Engineer: How does an antibody grip a site where greasy side chains sit among glutamines, glutamates and exposed backbone? The target is a CPXCG motif-containing cysteine-rich protein from Campylobacterales, and the binder is an Fv.

Target: MKEIYIQCPYCLQAISIFLEYKNFGFQTKIDNCKFCKKPIEVSYIVENNEIKTYSYNSIEENVKSI

Starting design: VH: QVQLVQSGAEVKKPGASVKVSCKAFGYTLTNDTIHWVRQAPGQGLEWVGWINFRYDKTNYAQKFQGRVTMTRDTSISTAYMELSRLRSDDTAVYYCAREPPGSTEMSIWGQGTMVTVSS VL: DIQMTQSPSSVSASVGDRVTIACRASESIVNFLNWYQQRPGKAPQLLIYAADILQSGVPSRFSGSGSGTDFTLTINSLQPEDFATYYCQQTFSSSYTFGGGTKLEIK

The two are predicted to dock like this:
């Protein structure tokens, strides 16, 4: 596993995320921020057992109940 | 082009409040974080706090807790900073600055608003 | 709060010189470190983010390095427009903090 640091999109606190790099290609995972507990979707690309790039987005929308 | 335009200079007496506006042009503030940074004459930059437009969440520097309120109006892409119980050492230029979502840098700055507190 | 200490507080240099400015964090900030330039009477401008990534439009004579607690801004071959004040900033904590600034003056 590889440790990366991202800024939580909700609370702006830097947090560490651990990524698996055994599977070739596009990967996603969901981690919760350890400070504010809200879910973050991390997307990344693996090539040759290396993480080539990553991005992250908030999942929790400021959208209303139905 | 993204641009932040701030309200005009203010002269206030000790004990008053000031409310500074920061309006975005060329972009709609939906997910962005707006930071407020001040600079007293001849001094360095001091972070005051931020407001996140998506979640209406705020975080203030400890020295401003209880005196500063940051708000936003998403319909007009405008952020506000209100500082109360003003004193002479609050005299400074107040900047707003934009942090885009998914990054940590303040890439776009307003022109600054001079707030002068004097009796 | 994470404290940021810049050194030197001022430096005199000539056009064409190489200048190095240091920034030290009171605890590890990994690479969550930005550099800003402020010319007299102007708002600050972003130069470098994530310790070593140049902002779009910034001349290649500017470079950043470091990680953890010790960071450096280097300006190669100073130009007249580079005489300004430079600030580092940490963004590791959600409560951002600036260094005290380094004033770069013409010799």

Analyst: Every structure and binding outcome here is a computed prediction, not a measurement. Numbering is sequential along each chain, with H: and L: marking the binder's heavy and light chains and target residues left unprefixed.

Initially, H:Thr33 and H:Trp50 rest against target Leu12, while L:Val30, L:Phe32 and L:Phe92 gather around Tyr5. Hydrogen bonds reach Gln7, Gln13, Ala14 and Ser58. Each trial modifies the template, meaning the best design so far.

Engineer: Tell me whether H:W50V+H:S103Q+L:T91F affects binding.

Analyst: It seems to: predicted binding weakens sharply. In the template, H:Trp50 in CDR-H2 covers Cys11 and Leu12, while the other two positions only graze the target. The variant has no reliable pose. Valine may be too small to replace the indole, but the three effects cannot be separated.

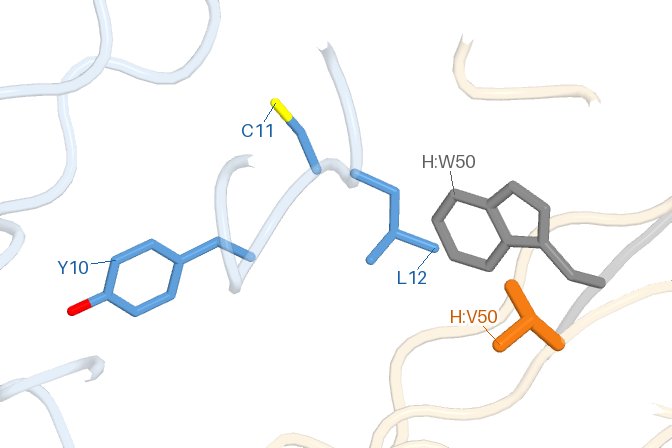
H:W50V near target Tyr10, Cys11 and Leu12, with the old side chain gray, the new one orange and target residues blue. Dashes in these pictures mark polar contacts in a single prediction; the text goes by what most predictions agree on, which may be fewer bonds.

Engineer: Is H:S107D+L:T91P harmful or helpful to the complex?

Analyst: Very harmful, by prediction. H:Ser107 has no steady contact and L:Thr91 merely brushes Gln7 and Leu12, so contacts don't explain why the variant cannot be placed with confidence. Proline might distort CDR-L3.

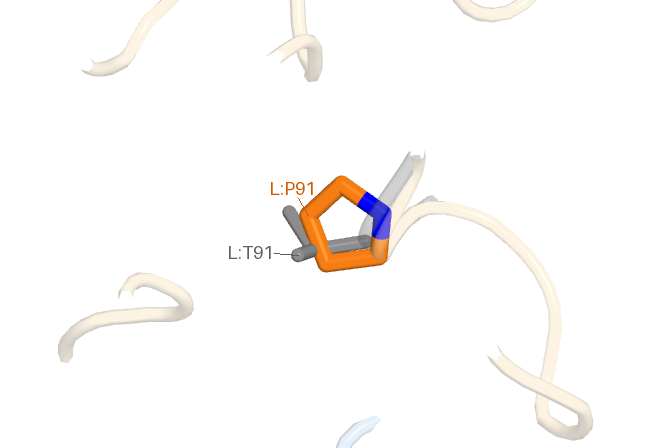
L:T91P laid onto the template's pose, with no target residue close enough to draw.

Engineer: Would H:R54N+H:T104P+L:S93G be worth keeping?

Analyst: No, modelled binding declines steeply, leaving no dependable pose. In the template, H:Arg54 hydrogen-bonds to Ser58 and forms a salt bridge with Glu61, H:Thr104 leans on Gln7, and L:Ser93 is peripheral. Proline restricts a backbone and glycine loosens it, so altered loop shapes could contribute.

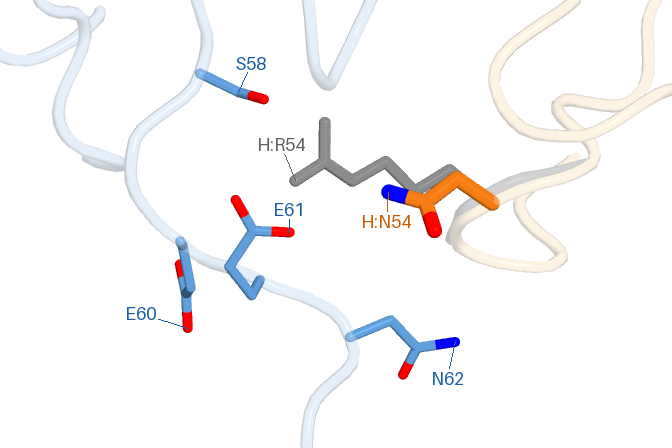
H:R54N laid onto the template's pose, near target Ser58, Glu60 and Glu61.

Engineer: Is H:R54S+H:Y55F a poorer binder than the template?

Analyst: No, it is predicted to bind better, and it becomes the template. H:Ser54 only grazes Val63, so the salt bridge goes, as do both hydrogen bonds to Ser58 and the packing of H:Thr104 against Gln7. However, H:Phe55 keeps Tyr10 and now lies against Ser58 and Glu61. That broader packing may outweigh polar contacts that compete with water.

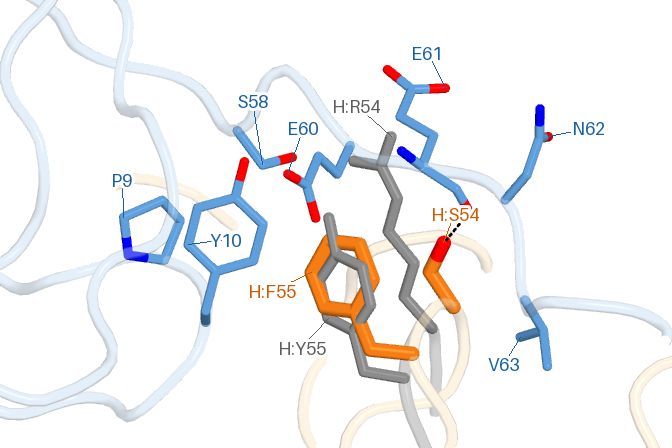
H:R54S+H:Y55F near target Tyr10, Ser58, Glu61 and Val63.

Engineer: Would H:N52D+L:F32H+L:F92R count as affinity-maturing?

Analyst: No, it severely erodes predicted affinity, and no trustworthy pose emerges. Both template phenylalanines contact Tyr5 and Ala14, with L:Phe32 also reaching Ile6, while H:Asn52 skims Pro9. Polar replacements probably suit the hydrophobic strand patch poorly.

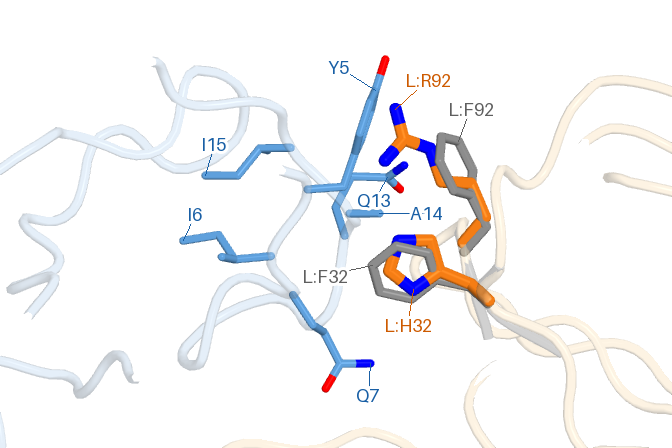
L:F32H+L:F92R laid onto the template's pose, near target Tyr5, Ile6 and Ala14.

Engineer: Tell me whether H:T104V+L:S94A affects binding.

Analyst: It doesn't appear to in the predictions, so the template stays. H:Val104 sits closer against Gln7, and L:Ala94 keeps serine's contacts, since its hydrogen bond to Gln13 uses the backbone. Elsewhere, H:Phe55 loses Ser58 and L:Phe92 loses its bond to Gln13, perhaps cancelling any gain.

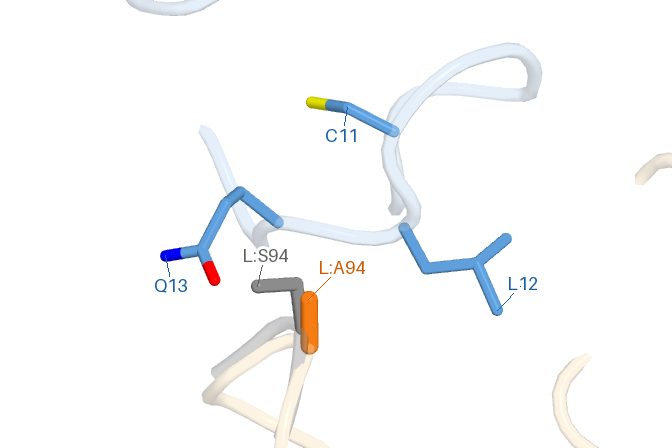
L:S94A near target Cys11, Leu12 and Gln13.

Engineer: Is H:S54K+H:S103I+L:S94F harmful or helpful?

Analyst: It is predicted to be very harmful, with no credible pose. The two heavy-chain serines hardly meet the target, whereas L:Ser94 fits against Leu12 and Gln13. Phenylalanine could crowd that spot, though this trial doesn't isolate it.

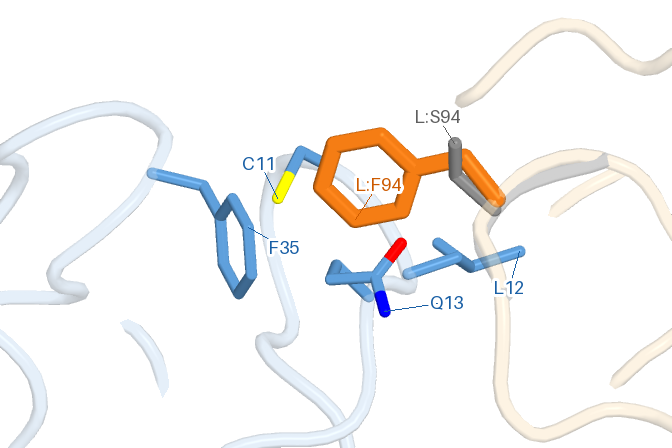
L:S94F laid onto the template's pose, near target Leu12, Gln13 and Phe35.

Engineer: If H:W50M+H:D56V were adopted, would it be worth keeping?

Analyst: No, computed binding falls a long way and the pose is uncertain. H:Asp56 makes no steady contact, which casts suspicion on removing H:Trp50 from Cys11 and Leu12. Methionine, like valine earlier, is hydrophobic but lacks the broad, flat ring this surface may need.

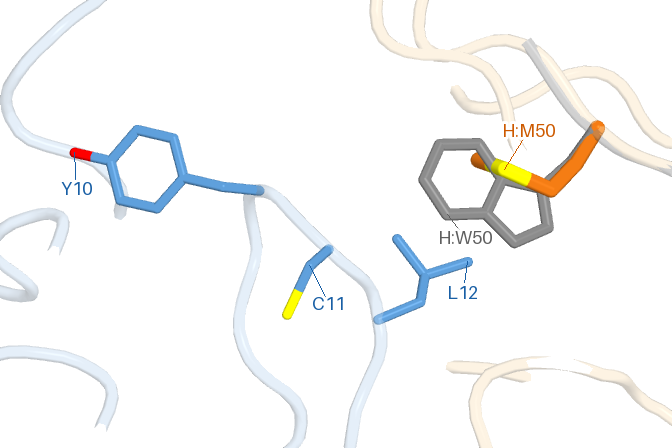
H:W50M laid onto the template's pose, near target Tyr10, Cys11 and Leu12.

Engineer: Is H:T33V+L:S94A a poorer binder than the template?

Analyst: No, it is a better binder as modelled, and both substitutions carry forward. Each keeps its contacts while shedding a hydroxyl beside Leu12, plausibly making that leucine easier to bury. H:Asn52 gains hydrogen bonds to the backbone of Pro9 and Tyr10, and H:Thr104 settles back against Gln7. Meanwhile, H:Lys57 loses Tyr10 and H:Glu99 loses its bond to Gln7. Neither substitution earns sole credit.

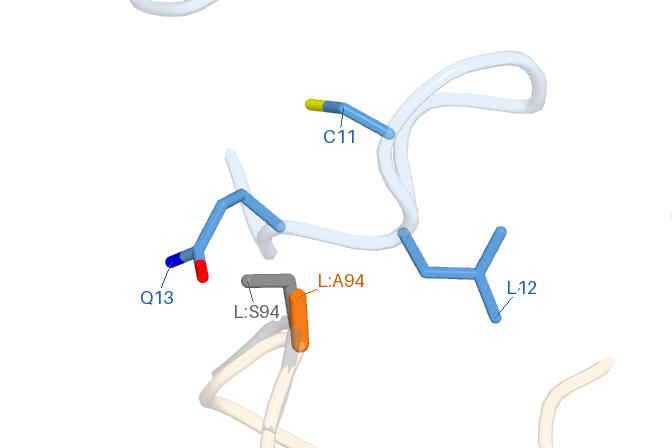
L:S94A beside target Cys11, Leu12 and Gln13.

Engineer: Would H:N52S+L:V30L+L:S93Y mature affinity?

Analyst: No, expected affinity drops greatly, without a reliable pose. Serine may be too short for the backbone bonds that H:Asn52 makes. Added bulk could also disturb the fit of L:Val30 against Tyr5, or crowd Leu12 and Gln13, which L:Ser93 only brushes.

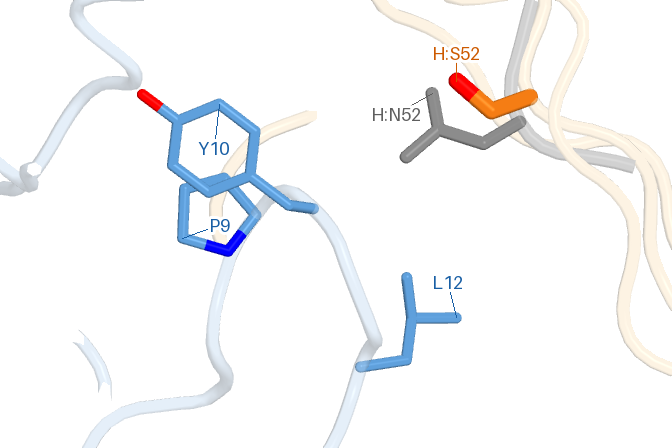
H:N52S laid onto the template's pose, near target Pro9, Tyr10 and Leu12.

Engineer: Tell me whether L:F32I+L:Y96S affects binding.

Analyst: It seems to: modelled binding is much weaker. In the template, L:Phe32 spans Tyr5, Ile6 and Ala14, and L:Tyr96 hydrogen-bonds to Gln7. The new contacts are unresolved, but isoleucine lacks a flat face and serine's hydroxyl probably falls short.

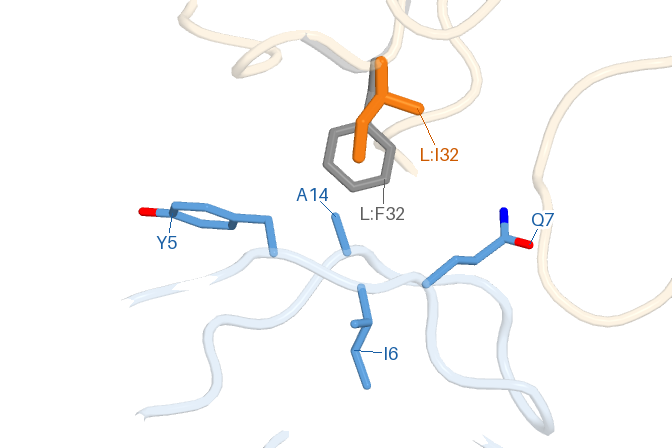
L:F32I laid onto the template's pose, near target Tyr5, Ile6, Gln7 and Ala14.

Engineer: Is H:S54K+H:E99Q+L:N31D harmful or helpful?

Analyst: Helpful, by prediction, and this becomes the template. H:Lys54 hydrogen-bonds to Ser58, where serine has no steady contact. H:Gln99 turns a glancing contact with Gln7 into a hydrogen bond, and its amide can both donate and accept. Position L:31 stays off the target. The new bonds plausibly explain the gain, and the earlier loss with H:S54K may reflect its companion substitutions.

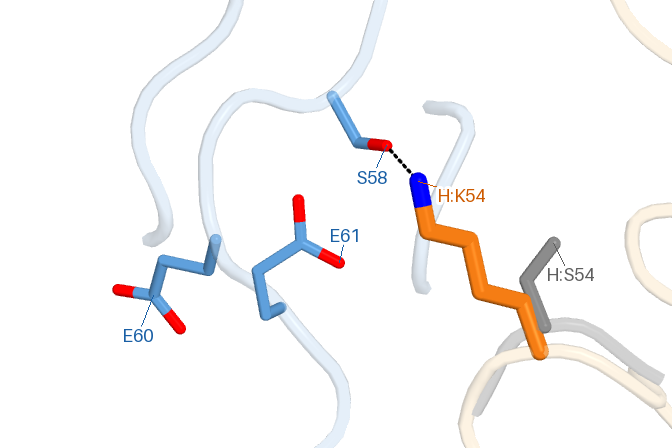
H:S54K near target Ser58, Glu60 and Glu61.

Engineer: Would L:T91N+L:F92R be worth keeping?

Analyst: No, predicted binding declines sharply. L:Arg92 keeps the packing and backbone pairing with Ala14 and even adds a hydrogen bond there, but it loses Tyr5. L:Asn91 still grazes Gln7 but no longer Leu12. The extra bond seems a poor trade for aromatic packing, although L:T91N may share the blame.

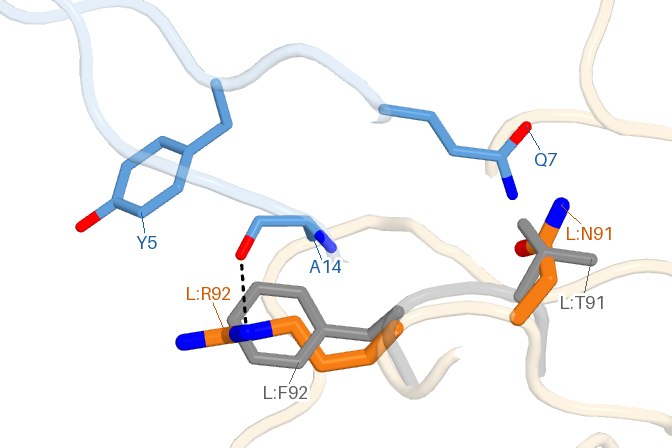
L:T91N+L:F92R near target Tyr5, Gln7 and Ala14.

Engineer: Is H:S103A+L:A94S a poorer binder than the template?

Analyst: No, it is computed to be about equivalent, and the template stays. H:Ala103 gives up only a faint contact with Tyr56. L:Ser94 meets Leu12 and Gln13 just as alanine does, suggesting that either small residue fits.

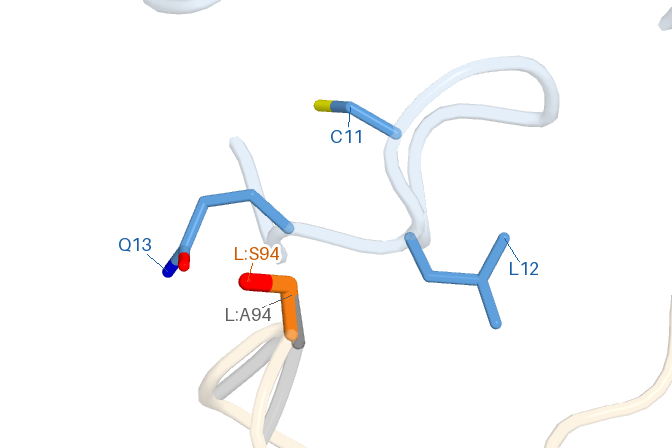
L:A94S near target Cys11, Leu12 and Gln13.

Engineer: Would H:G102S+L:S93I be considered affinity-maturing?

Analyst: No, it erodes predicted affinity. H:Ser102 presses against Tyr56 and bonds to its backbone, where glycine only skims it, while L:Ile93 loses a faint contact with Leu12. These contacts don't explain the decline, though loop strain is possible.

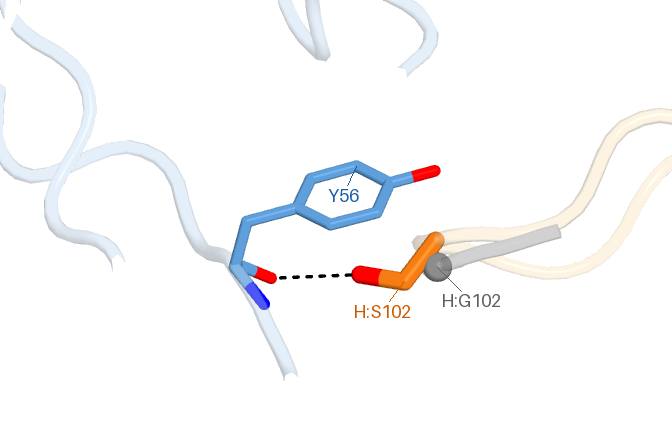
H:G102S near target Tyr56.

Engineer: Which design is best overall?

Analyst: The one carrying H:T33V+H:R54K+H:Y55F+H:E99Q+L:N31D+L:S94A. It is predicted to bind far better than the start, with a confidently modelled interface.

Final design: VH: QVQLVQSGAEVKKPGASVKVSCKAFGYTLTNDVIHWVRQAPGQGLEWVGWINFKFDKTNYAQKFQGRVTMTRDTSISTAYMELSRLRSDDTAVYYCARQPPGSTEMSIWGQGTMVTVSS VL: DIQMTQSPSSVSASVGDRVTIACRASESIVDFLNWYQQRPGKAPQLLIYAADILQSGVPSRFSGSGSGTDFTLTINSLQPEDFATYYCQQTFSASYTFGGGTKLEIK

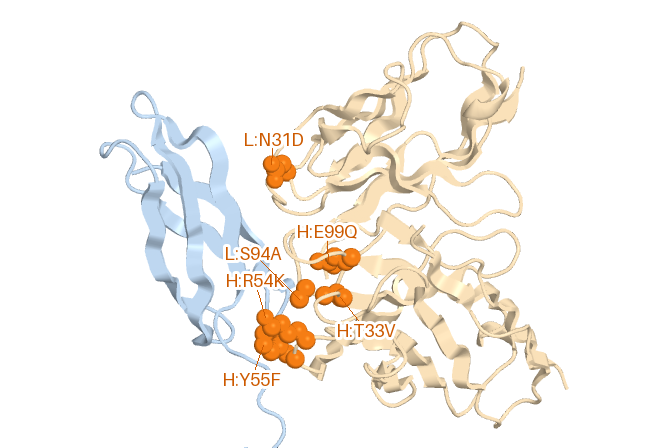
The whole final complex, with the target pale blue, the binder pale orange and side chains that differ from the start as orange spheres.

Engineer: What does this target want from a binder?

Analyst: The predictions favor aromatic cover on its hydrophobic patches: L:Phe32 and L:Phe92 over Tyr5 and Ala14 with L:Val30 alongside, H:Trp50 over Cys11 and Leu12, and H:Phe55 against Tyr10 with H:Lys57. Beside Leu12 they favor compact residues, valine at H:33 and alanine or serine at L:94.

They also favor polar side chains with enough reach: H:Asn52 for the backbone of Pro9 and Tyr10, H:Lys54 for Ser58, and H:Gln99 and L:Tyr96 for Gln7. A salt bridge to Glu61 appears dispensable.

Because the substitutions come in groups, each preference is an inference. On that basis, the predictions argue against removing the aromatic rings, putting proline into either CDR3, or adding bulk at L:91, L:93 or L:94. They also disfavor gaining a hydrogen bond at the cost of packing against Tyr5.